Student: The target is the minor capsid protein from Lachnospiraceae: MVIPKPPIETLVDEMVYEQITEKDDYQRPMYAAPVTISNVRIDRTTKYSYTSGGRDILYNAVIFCYSGMTTPLQDFITESRVTFDGQEHIITNVLKNHEPYSDAIYSIELEVV

The starting minibinder is: MSIEEIVERFKKELEKYEKIIKKRGIPPFDPGSHFLEIIKRFLKKPIKKIESEEDEKLFKELEEEIKKILNEFFNRVFKKYIEEAIKRRKK

Backbone model:
């Protein structure tokens, strides 16, 4: 079963993805060569987590990527860096959605800070 | 649950989503997540197992109905947002 995706015209955003590699001797993250990723949709809404100690930021944005539309579709991993709106962000969570009756990827959601 | 009941429930979920869009503006729409939740709750079958011609026919019919519903939803609901997206791509 194949589920239709949103119209590609709504995927108006672009980002630069830099995959984290190994850390250097000083525990600083190292990144692979940047890749420009087109046809994404960025939801620029901060989400909070509420605890007895107050309010913590869960993420500052969610980036929606769709198989067959977002190009190139990377195997995104956490701790990798993405840049949009002139600011660097770190991927804290990668949510992969699959088609209902196969292992094919339908969409990927990136939570970033 | 029958195909008709699944389809009716999916239509109702899209109506709820449409109200959210109209009230708050649109976040990105992910119809796969909505449909998968309906399937899990109402079919109560392993989603990844299609072993018979009857199963294959059932899911093919469901696929065609869901495609029709989603295409109609996109054309009706997203028309405004498609126009806005085209404006954003022009500079």
């Amino acid at each position: 079963m194949v589920i239709p995706k949103p119209p590609i015209e709504t995927l108006v955003d672009e980002m630069v993805y830099e995959q984290i590699t190994e850390k250097d001797d000083y525990q600083r993250p190292m990144y692979a060569a940047p890749v420009t990723i087109s046809n994404v949709r960025i939801d620029r809404t901060t989400k909070y987590s509420y605890t007895s100690g107050g309010r913590d930021i869960l993420y500052n944005a969610v980036i929606f990527c769709y198989s067959g539309m977002t190009t190139p579709l990377q195997d995104f991993i956490t701790e990798s860096r993405v840049t949009f709106d002139g600011q660097e962000h770190i991927i804290t969570n990668v949510l992969k959605n699959h088609e209902p009756y196969s292992d094919a990827i339908y969409s990927i959601e990136l939570e970033v800070v | 649950m029958s195909i008709e009941e699944i389809v009716e429930r999916f239509k109702k979920e899209l109506e709820k989503y449409e109200k959210i869009i109209k009230k708050r503006g649109i976040p990105p729409f992910d119809p796969g997540s909505h449909f998968l939740e309906i399937i899990k709750r109402f079919l109560k079958k392993p989603i990844k197992k299609i072993e018979s011609e009857e199963d294959e026919k059932l899911f093919k019919e469901l696929e065609e109905e869901i495609k029709k519903i989603l295409n109609e939803f996109f054309n009706r609901v997203f028309k405004k947002y498609i126009e806005e997206a085209i404006k954003r791509r022009k500079k």

All structures and outcomes here come from computed predictions, not from measurements of affinity.

What do the binder swaps P27D, I66R and A85R do?

Tutor: Predicted binding is weaker. In the starting binder, Pro27 grazes target Asp43, Ala85 grazes target Glu9, Thr10 and Val12, and Ile66 has no steady contact. An aspartate beside Asp43 may be repelled, but the variant has no reliable pose to check.

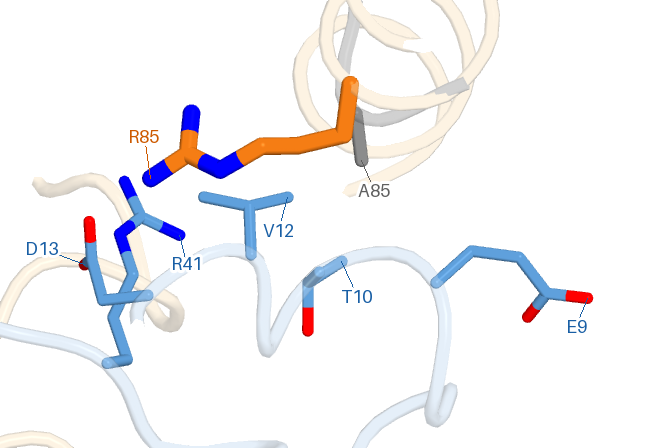
A85R overlaid on the earlier pose, with the old side chain gray, the new one orange, and target residues including Glu9, Val12 and Arg41 blue. The close-ups each come from a single predicted structure, whose polar contacts are dashed; a bond that most other predictions lack is treated as absent in the text.

Student: What about D30L, F35P and F74Y?

Tutor: Predicted affinity is about unchanged, so the starting design stays. Removing binder Asp30 might relieve repulsion from target Glu109, while proline might disturb the binder's second helix. Whether binder Tyr74 keeps the phenylalanine's packing against target Pro4, Lys5 and Pro6 is unclear, since the pose is uncertain.

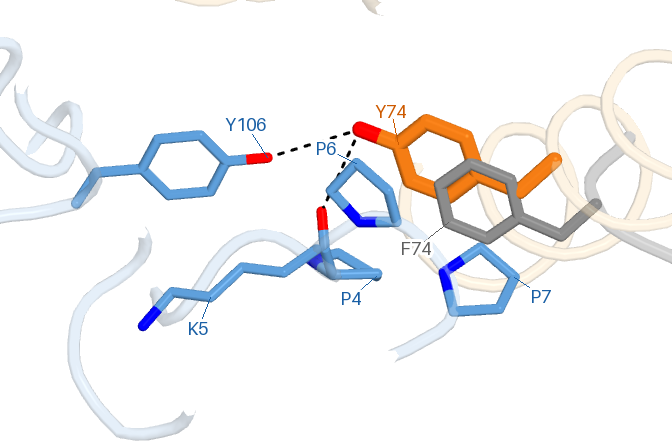
F74Y beside target Pro4, Lys5, Pro6 and Pro7.

Student: And P28L with F74V?

Tutor: This variant scores below the start and cannot be placed confidently. Valine probably covers less of target Pro4 to Pro6 than an aromatic ring does. Binder Pro28 only brushes target Asp43 and Phe64, though its replacement could also matter.

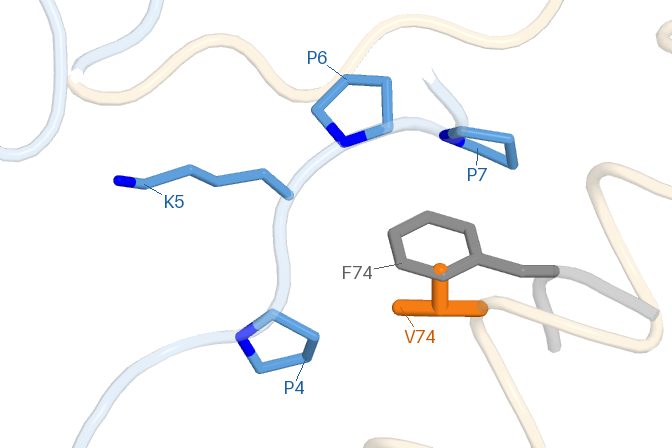
F74V beside target Pro4 through Pro7.

Student: How do E63Y, K67I and N71E fare?

Tutor: Predicted affinity rises, making this the current lead. On the binder's third helix, Glu63 meets only target Met1, whereas Tyr63 also reaches Ile3 and Tyr101. Glancing contacts at the other two positions become firmer: Ile67 rests on target Met1 and Pro4, and Glu71 on Pro4. Together, the swaps seem to cover the target's nonpolar N-terminus better.

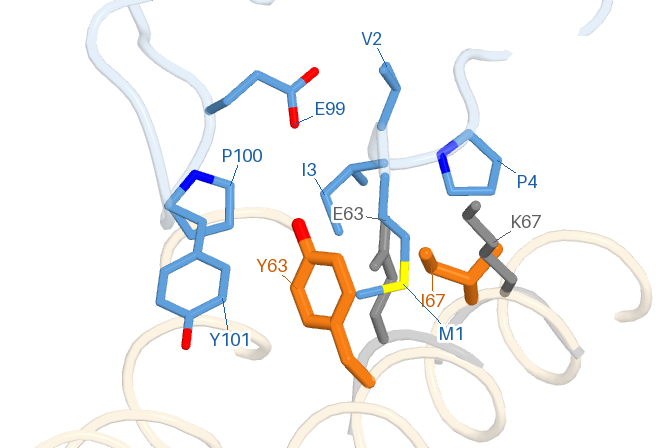
E63Y and K67I near target Met1, Ile3, Pro4 and Tyr101.

Student: From there, what about F29L, I67K and R89V?

Tutor: It scores about level with the current lead, which stays. Binder Leu29 keeps target Arg41 and adds Asp43, Lys67 keeps target Pro4 but loses Met1, and Val89 gives up a hydrogen bond to target Ile8's backbone. These changes may offset one another.

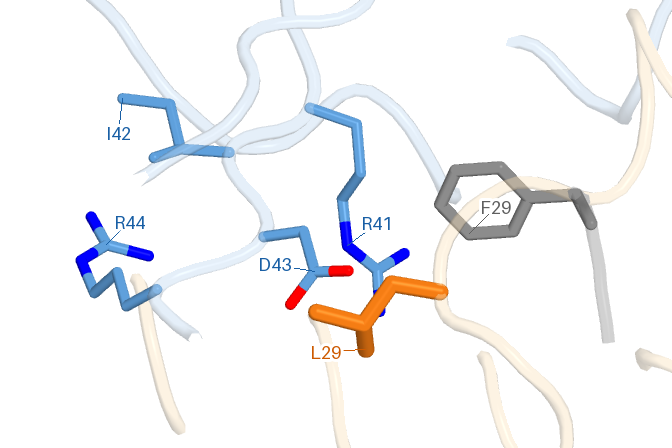
F29L near target Arg41 and Asp43, with the old binder overlaid on the new pose.

Student: What happens with S33W, Y63I and I67F?

Tutor: Predicted affinity falls sharply, and no dependable pose emerges. Reshaping binder Tyr63 and Ile67 may spoil their fit around target Met1, Ile3 and Pro4. Tryptophan may also crowd the spot where binder Ser33 skims target Asn97 and Glu109.

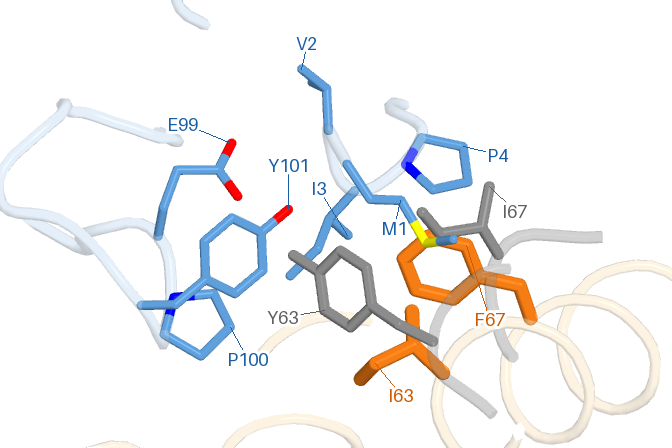
I67F and Y63I near target Met1, Ile3, Pro4 and Tyr101.

Student: And G32L, L36H and R88M?

Tutor: The predicted effect is negative. Binder Leu36, on the second helix, nestles among target Ile3, Asn97, Pro100 and Tyr106, while binder Arg88 lies against target Val12. Polar histidine may suit the leucine's largely nonpolar site poorly, but the new contacts are uncertain.

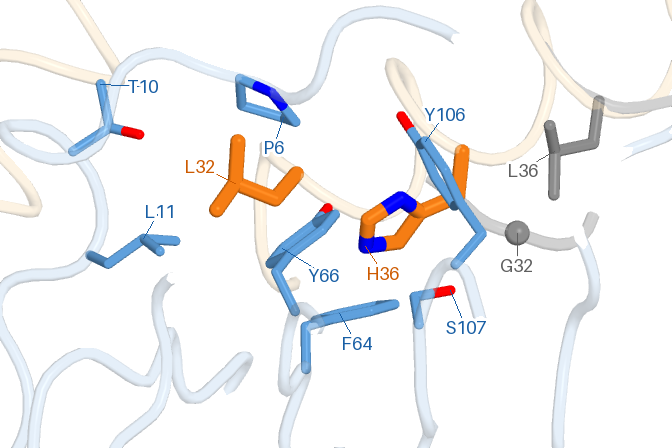
L36H and G32L overlaid on the earlier pose, near target Pro6, Phe64, Tyr66 and Tyr106.

Student: What about L36W, F78M and A85N?

Tutor: This variant is less likely to bind, by the model. Tryptophan may be too large for binder position 36, and methionine removes the ring resting on target Pro7 and Thr10. Binder Ala85's contact with target Glu9 could suffer too. No trustworthy pose settles the matter.

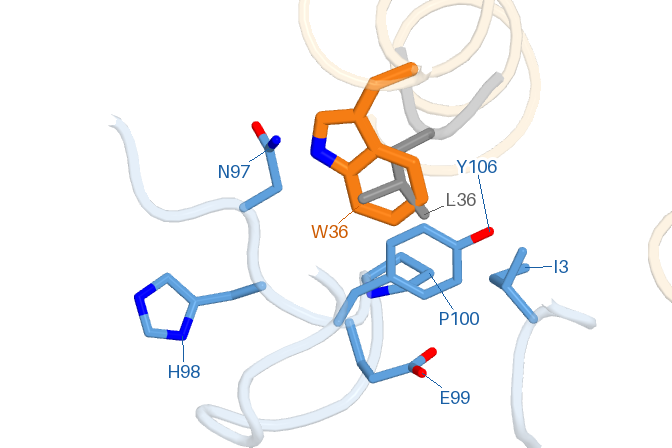
L36W among target Ile3, Asn97, Pro100 and Tyr106.

Student: How about I39L, F59T and E71N?

Tutor: It scores below the current lead, where binder Ile39, Phe59 and Glu71 touch target Ile3, Tyr101 and Pro4, respectively. Shorter or differently branched side chains may loosen that fit, although the variant's placement is unresolved.

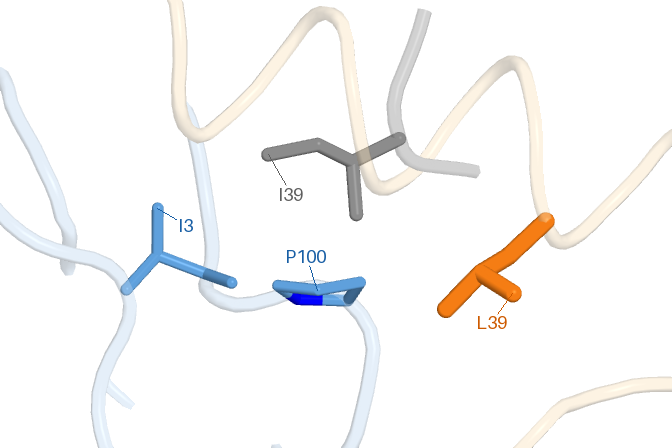
I39L overlaid on the earlier pose, beside target Ile3 and Pro100.

Student: And G32L, Y63R and E71Y?

Tutor: Predicted binding is much weaker, with no convincing pose. Arginine puts a charge where binder Tyr63 lies against target Met1, Ile3 and Tyr101, a plausible mismatch. Added bulk at binder position 71, beside target Pro4, or at Gly32 could contribute.

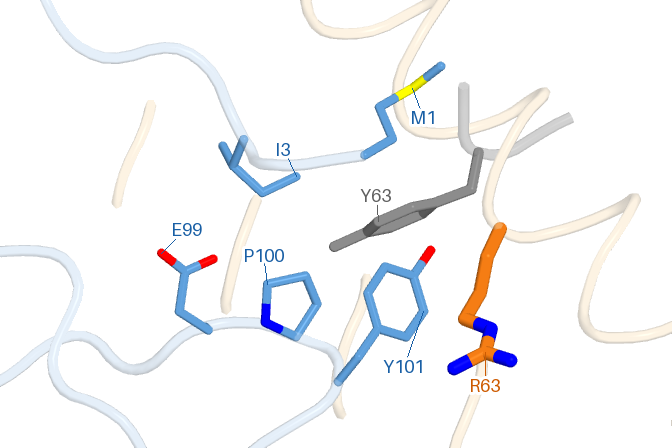
Y63R near target Met1, Ile3 and Tyr101.

Student: What do P27N, L70V and N75R do?

Tutor: Predicted affinity rises sharply, and this becomes the current lead. Where the binder's loop residue Pro27 only grazes target Asp43, Asn27 hydrogen-bonds to it and leans on target Phe64. An amide can donate that bond, unlike the charged aspartate tried earlier. Binder Val70 sits more firmly on target Pro4 than leucine does, while Arg75 makes no lasting contact. Binder Phe29 also gains target Thr10, Phe64 and a backbone hydrogen bond to Tyr66. No swap can take sole credit.

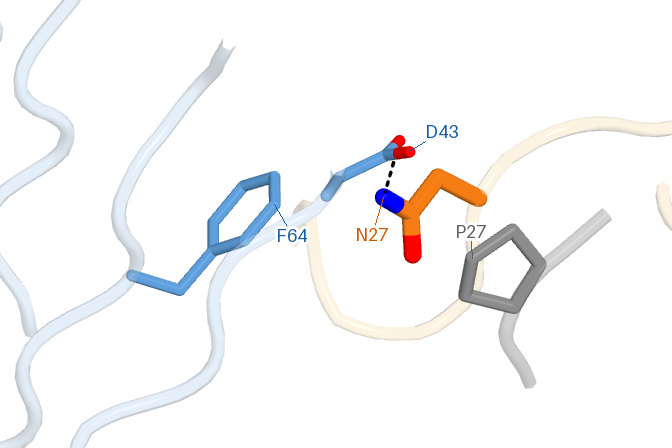
P27N beside target Asp43 and Phe64.

Student: What about P31V, K40M and F78W?

Tutor: The predicted effect is strongly negative. Binder Val31 loses proline's contact with target Tyr106. Binder Met40 touches target Pro100 but gives up lysine's packing and backbone hydrogen bond with Tyr101. Binder Trp78 keeps target Pro6 and Pro7 but loses Thr10, so a larger ring need not cover more.

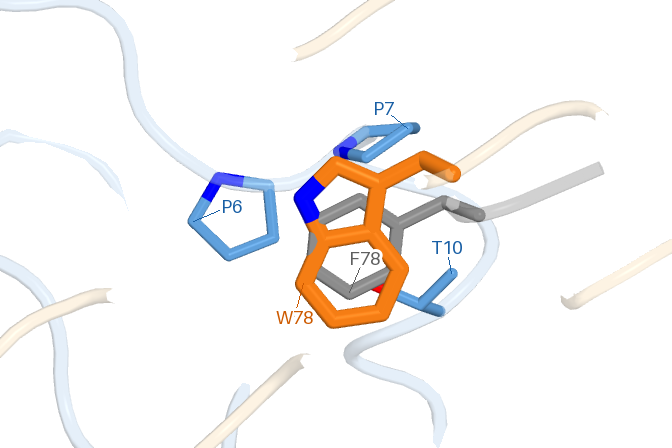
F78W beside target Pro6, Pro7 and Thr10.

Student: And L43M, Y81Q and A85G?

Tutor: This variant scores above the current lead and replaces it. The local contacts don't explain why: binder Met43 keeps target Met1 but loses Tyr101, Gln81 keeps target Thr10 but loses Arg41, and Gly85 stays peripheral. Smaller residues may let the third helix settle, since binder Phe74, Ile86 and Arg89 gain contacts with target Pro7, Glu9 and Ile8, respectively.

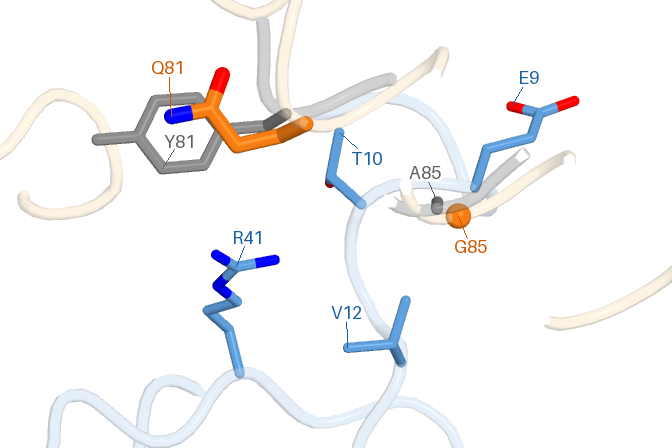
Y81Q and A85G near target Glu9, Thr10, Val12 and Arg41.

Student: How do P31M and H34V fare?

Tutor: Predicted binding is stronger, so both swaps carry forward. Neither new side chain steadily touches the target, and binder Pro31's contacts with target Asn97 and Tyr106 disappear. Binder Leu36 regains target Ile3 and Gln81 reaches target Arg41, but Phe29's backbone bond to target Tyr66 is among the losses. The contacts offer no clear explanation.

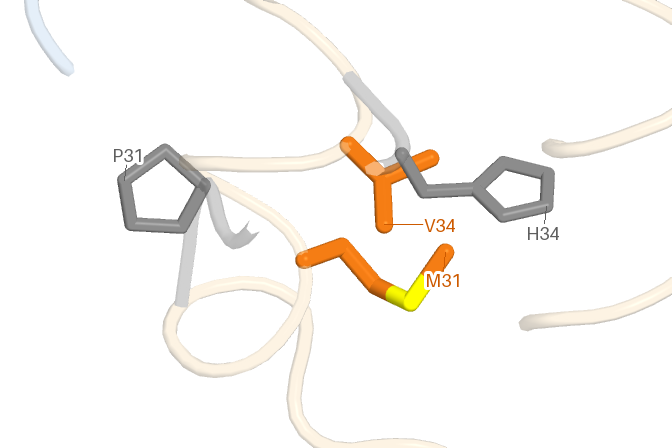
P31M and H34V, with the old binder overlaid on the new pose and no target residue near enough to draw.

Student: What about F29V, K40M and I82H?

Tutor: The variant is far less likely to bind, by the model, and its pose is unreliable. Binder Phe29 fits among target Pro6, Thr10, Leu11, Arg41, Phe64 and Tyr66, a pocket valine probably cannot fill. The other swaps put at risk binder Lys40's hold on target Tyr101 and Ile82's on target Pro7.

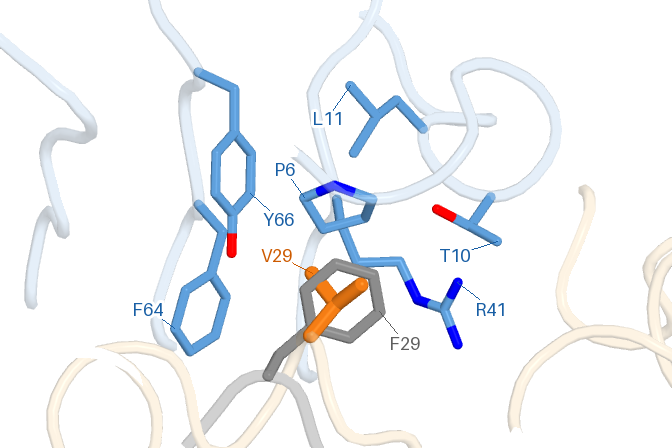
F29V among target Pro6, Leu11, Arg41, Phe64 and Tyr66.

Student: And L36G, I47V and R89M?

Tutor: It scores far below the current lead. Lacking a side chain, binder Gly36 loses target Ile3, Pro100 and Tyr106, and may also loosen its helix. That seems the likeliest cause, as binder Val47 still touches target Tyr101 and Met89 picks up target Glu9.

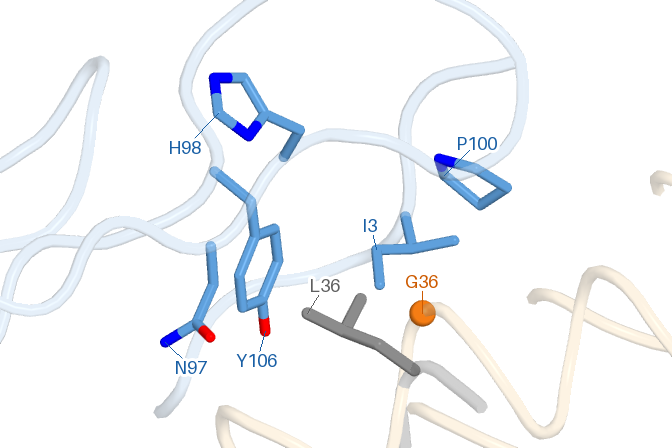
L36G near target Ile3, Pro100 and Tyr106.

Student: What happens with F29P and F78L?

Tutor: Predicted affinity falls steeply. Of the whole pocket, binder Pro29 retains only a faint touch on target Arg41. Binder Leu78 keeps target Thr10 but loses Pro6 and Pro7. Aromatic faces pack well against prolines, so both missing rings may matter.

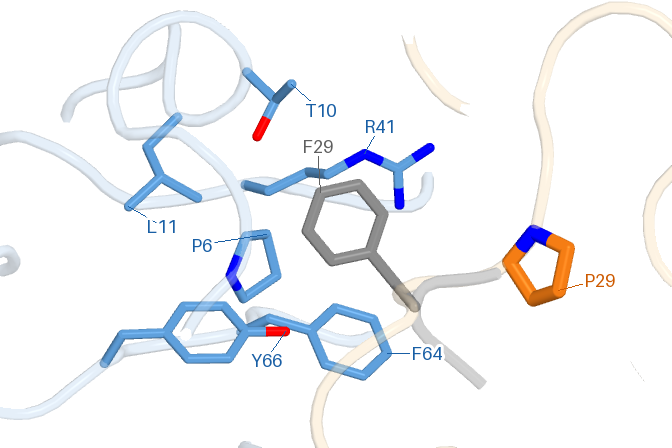
F29P with target Pro6, Thr10, Arg41, Phe64 and Tyr66.

Student: How about L36W, I67L and F78L?

Tutor: Predicted binding is far weaker. Binder Trp36 keeps target Tyr106 and reaches Asn97, but loses Ile3 and Pro100. Binder Leu67 also loses target Ile3, and Leu78 loses target Pro7. All three remain hydrophobic, suggesting that shape matters as well.

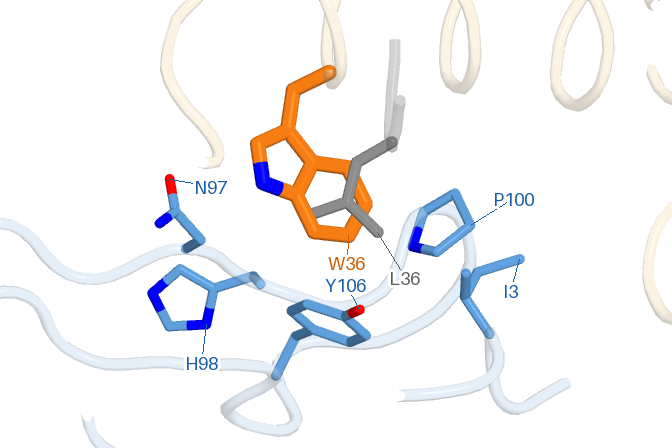
L36W near target Ile3, Asn97, Pro100 and Tyr106.

Student: And F29M, Y63M and E84Q?

Tutor: The predicted effect is negative and large. Binder Met29 holds only target Arg41. Binder Met63 keeps target Met1 but lacks tyrosine's hydrogen bond to the backbone of Val2, and neutral Gln84 loses the salt bridge to target Arg41. Any of these losses could contribute.

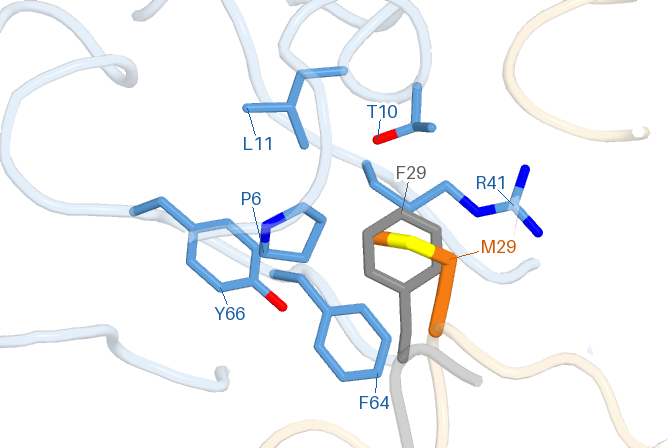
F29M with target Pro6, Leu11, Arg41, Phe64 and Tyr66.

Student: Which design is best overall?

Tutor: The current lead, which scores far above the start. It carries P27N, P31M, H34V, L43M, E63Y, K67I, L70V, N71E, N75R, Y81Q and A85G: MSIEEIVERFKKELEKYEKIIKKRGINPFDMGSVFLEIIKRFMKKPIKKIESEEDEKLFKELYEEIIKIVEEFFRRVFKKQIEEGIKRRKK

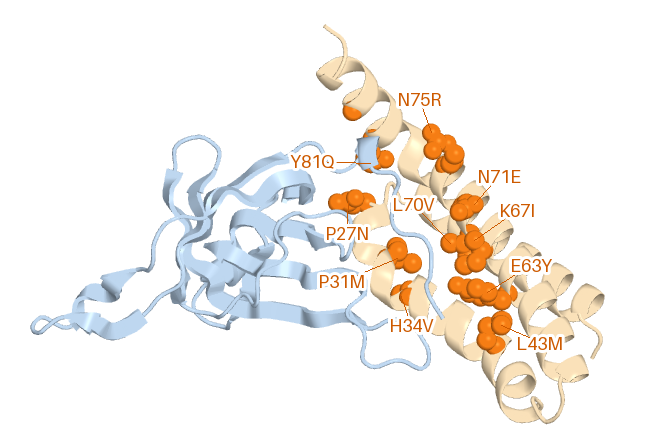
The final complex, with the target pale blue, the binder pale orange and side chains that differ from the start as orange spheres.

Student: So what does this target want from a binder?

Tutor: The predictions favor close, mostly nonpolar packing along the target's N-terminal stretch. On the binder, that means Tyr63, Ile67 and Val70 around target Met1 to Pro4, and the rings of Phe74 and Phe78 along its prolines. They also favor binder Phe29 in the pocket by target Phe64 and Tyr66, and a medium-sized Leu36 against target Ile3, Pro100 and Tyr106.

Around that core, the favored design pairs binder Asn27, a hydrogen-bond donor, with target Asp43, and binder Lys40 with target Tyr101. Binder Glu84 and Arg88 form salt bridges with target Arg41 and Asp13.

Since the swaps come in groups, each preference is an inference. Still, the predictions argue against an acid at binder position 27, losing the ring at 29 once it fills its pocket, replacing Tyr63 or Phe78, and anything tiny, polar or bulky at 36.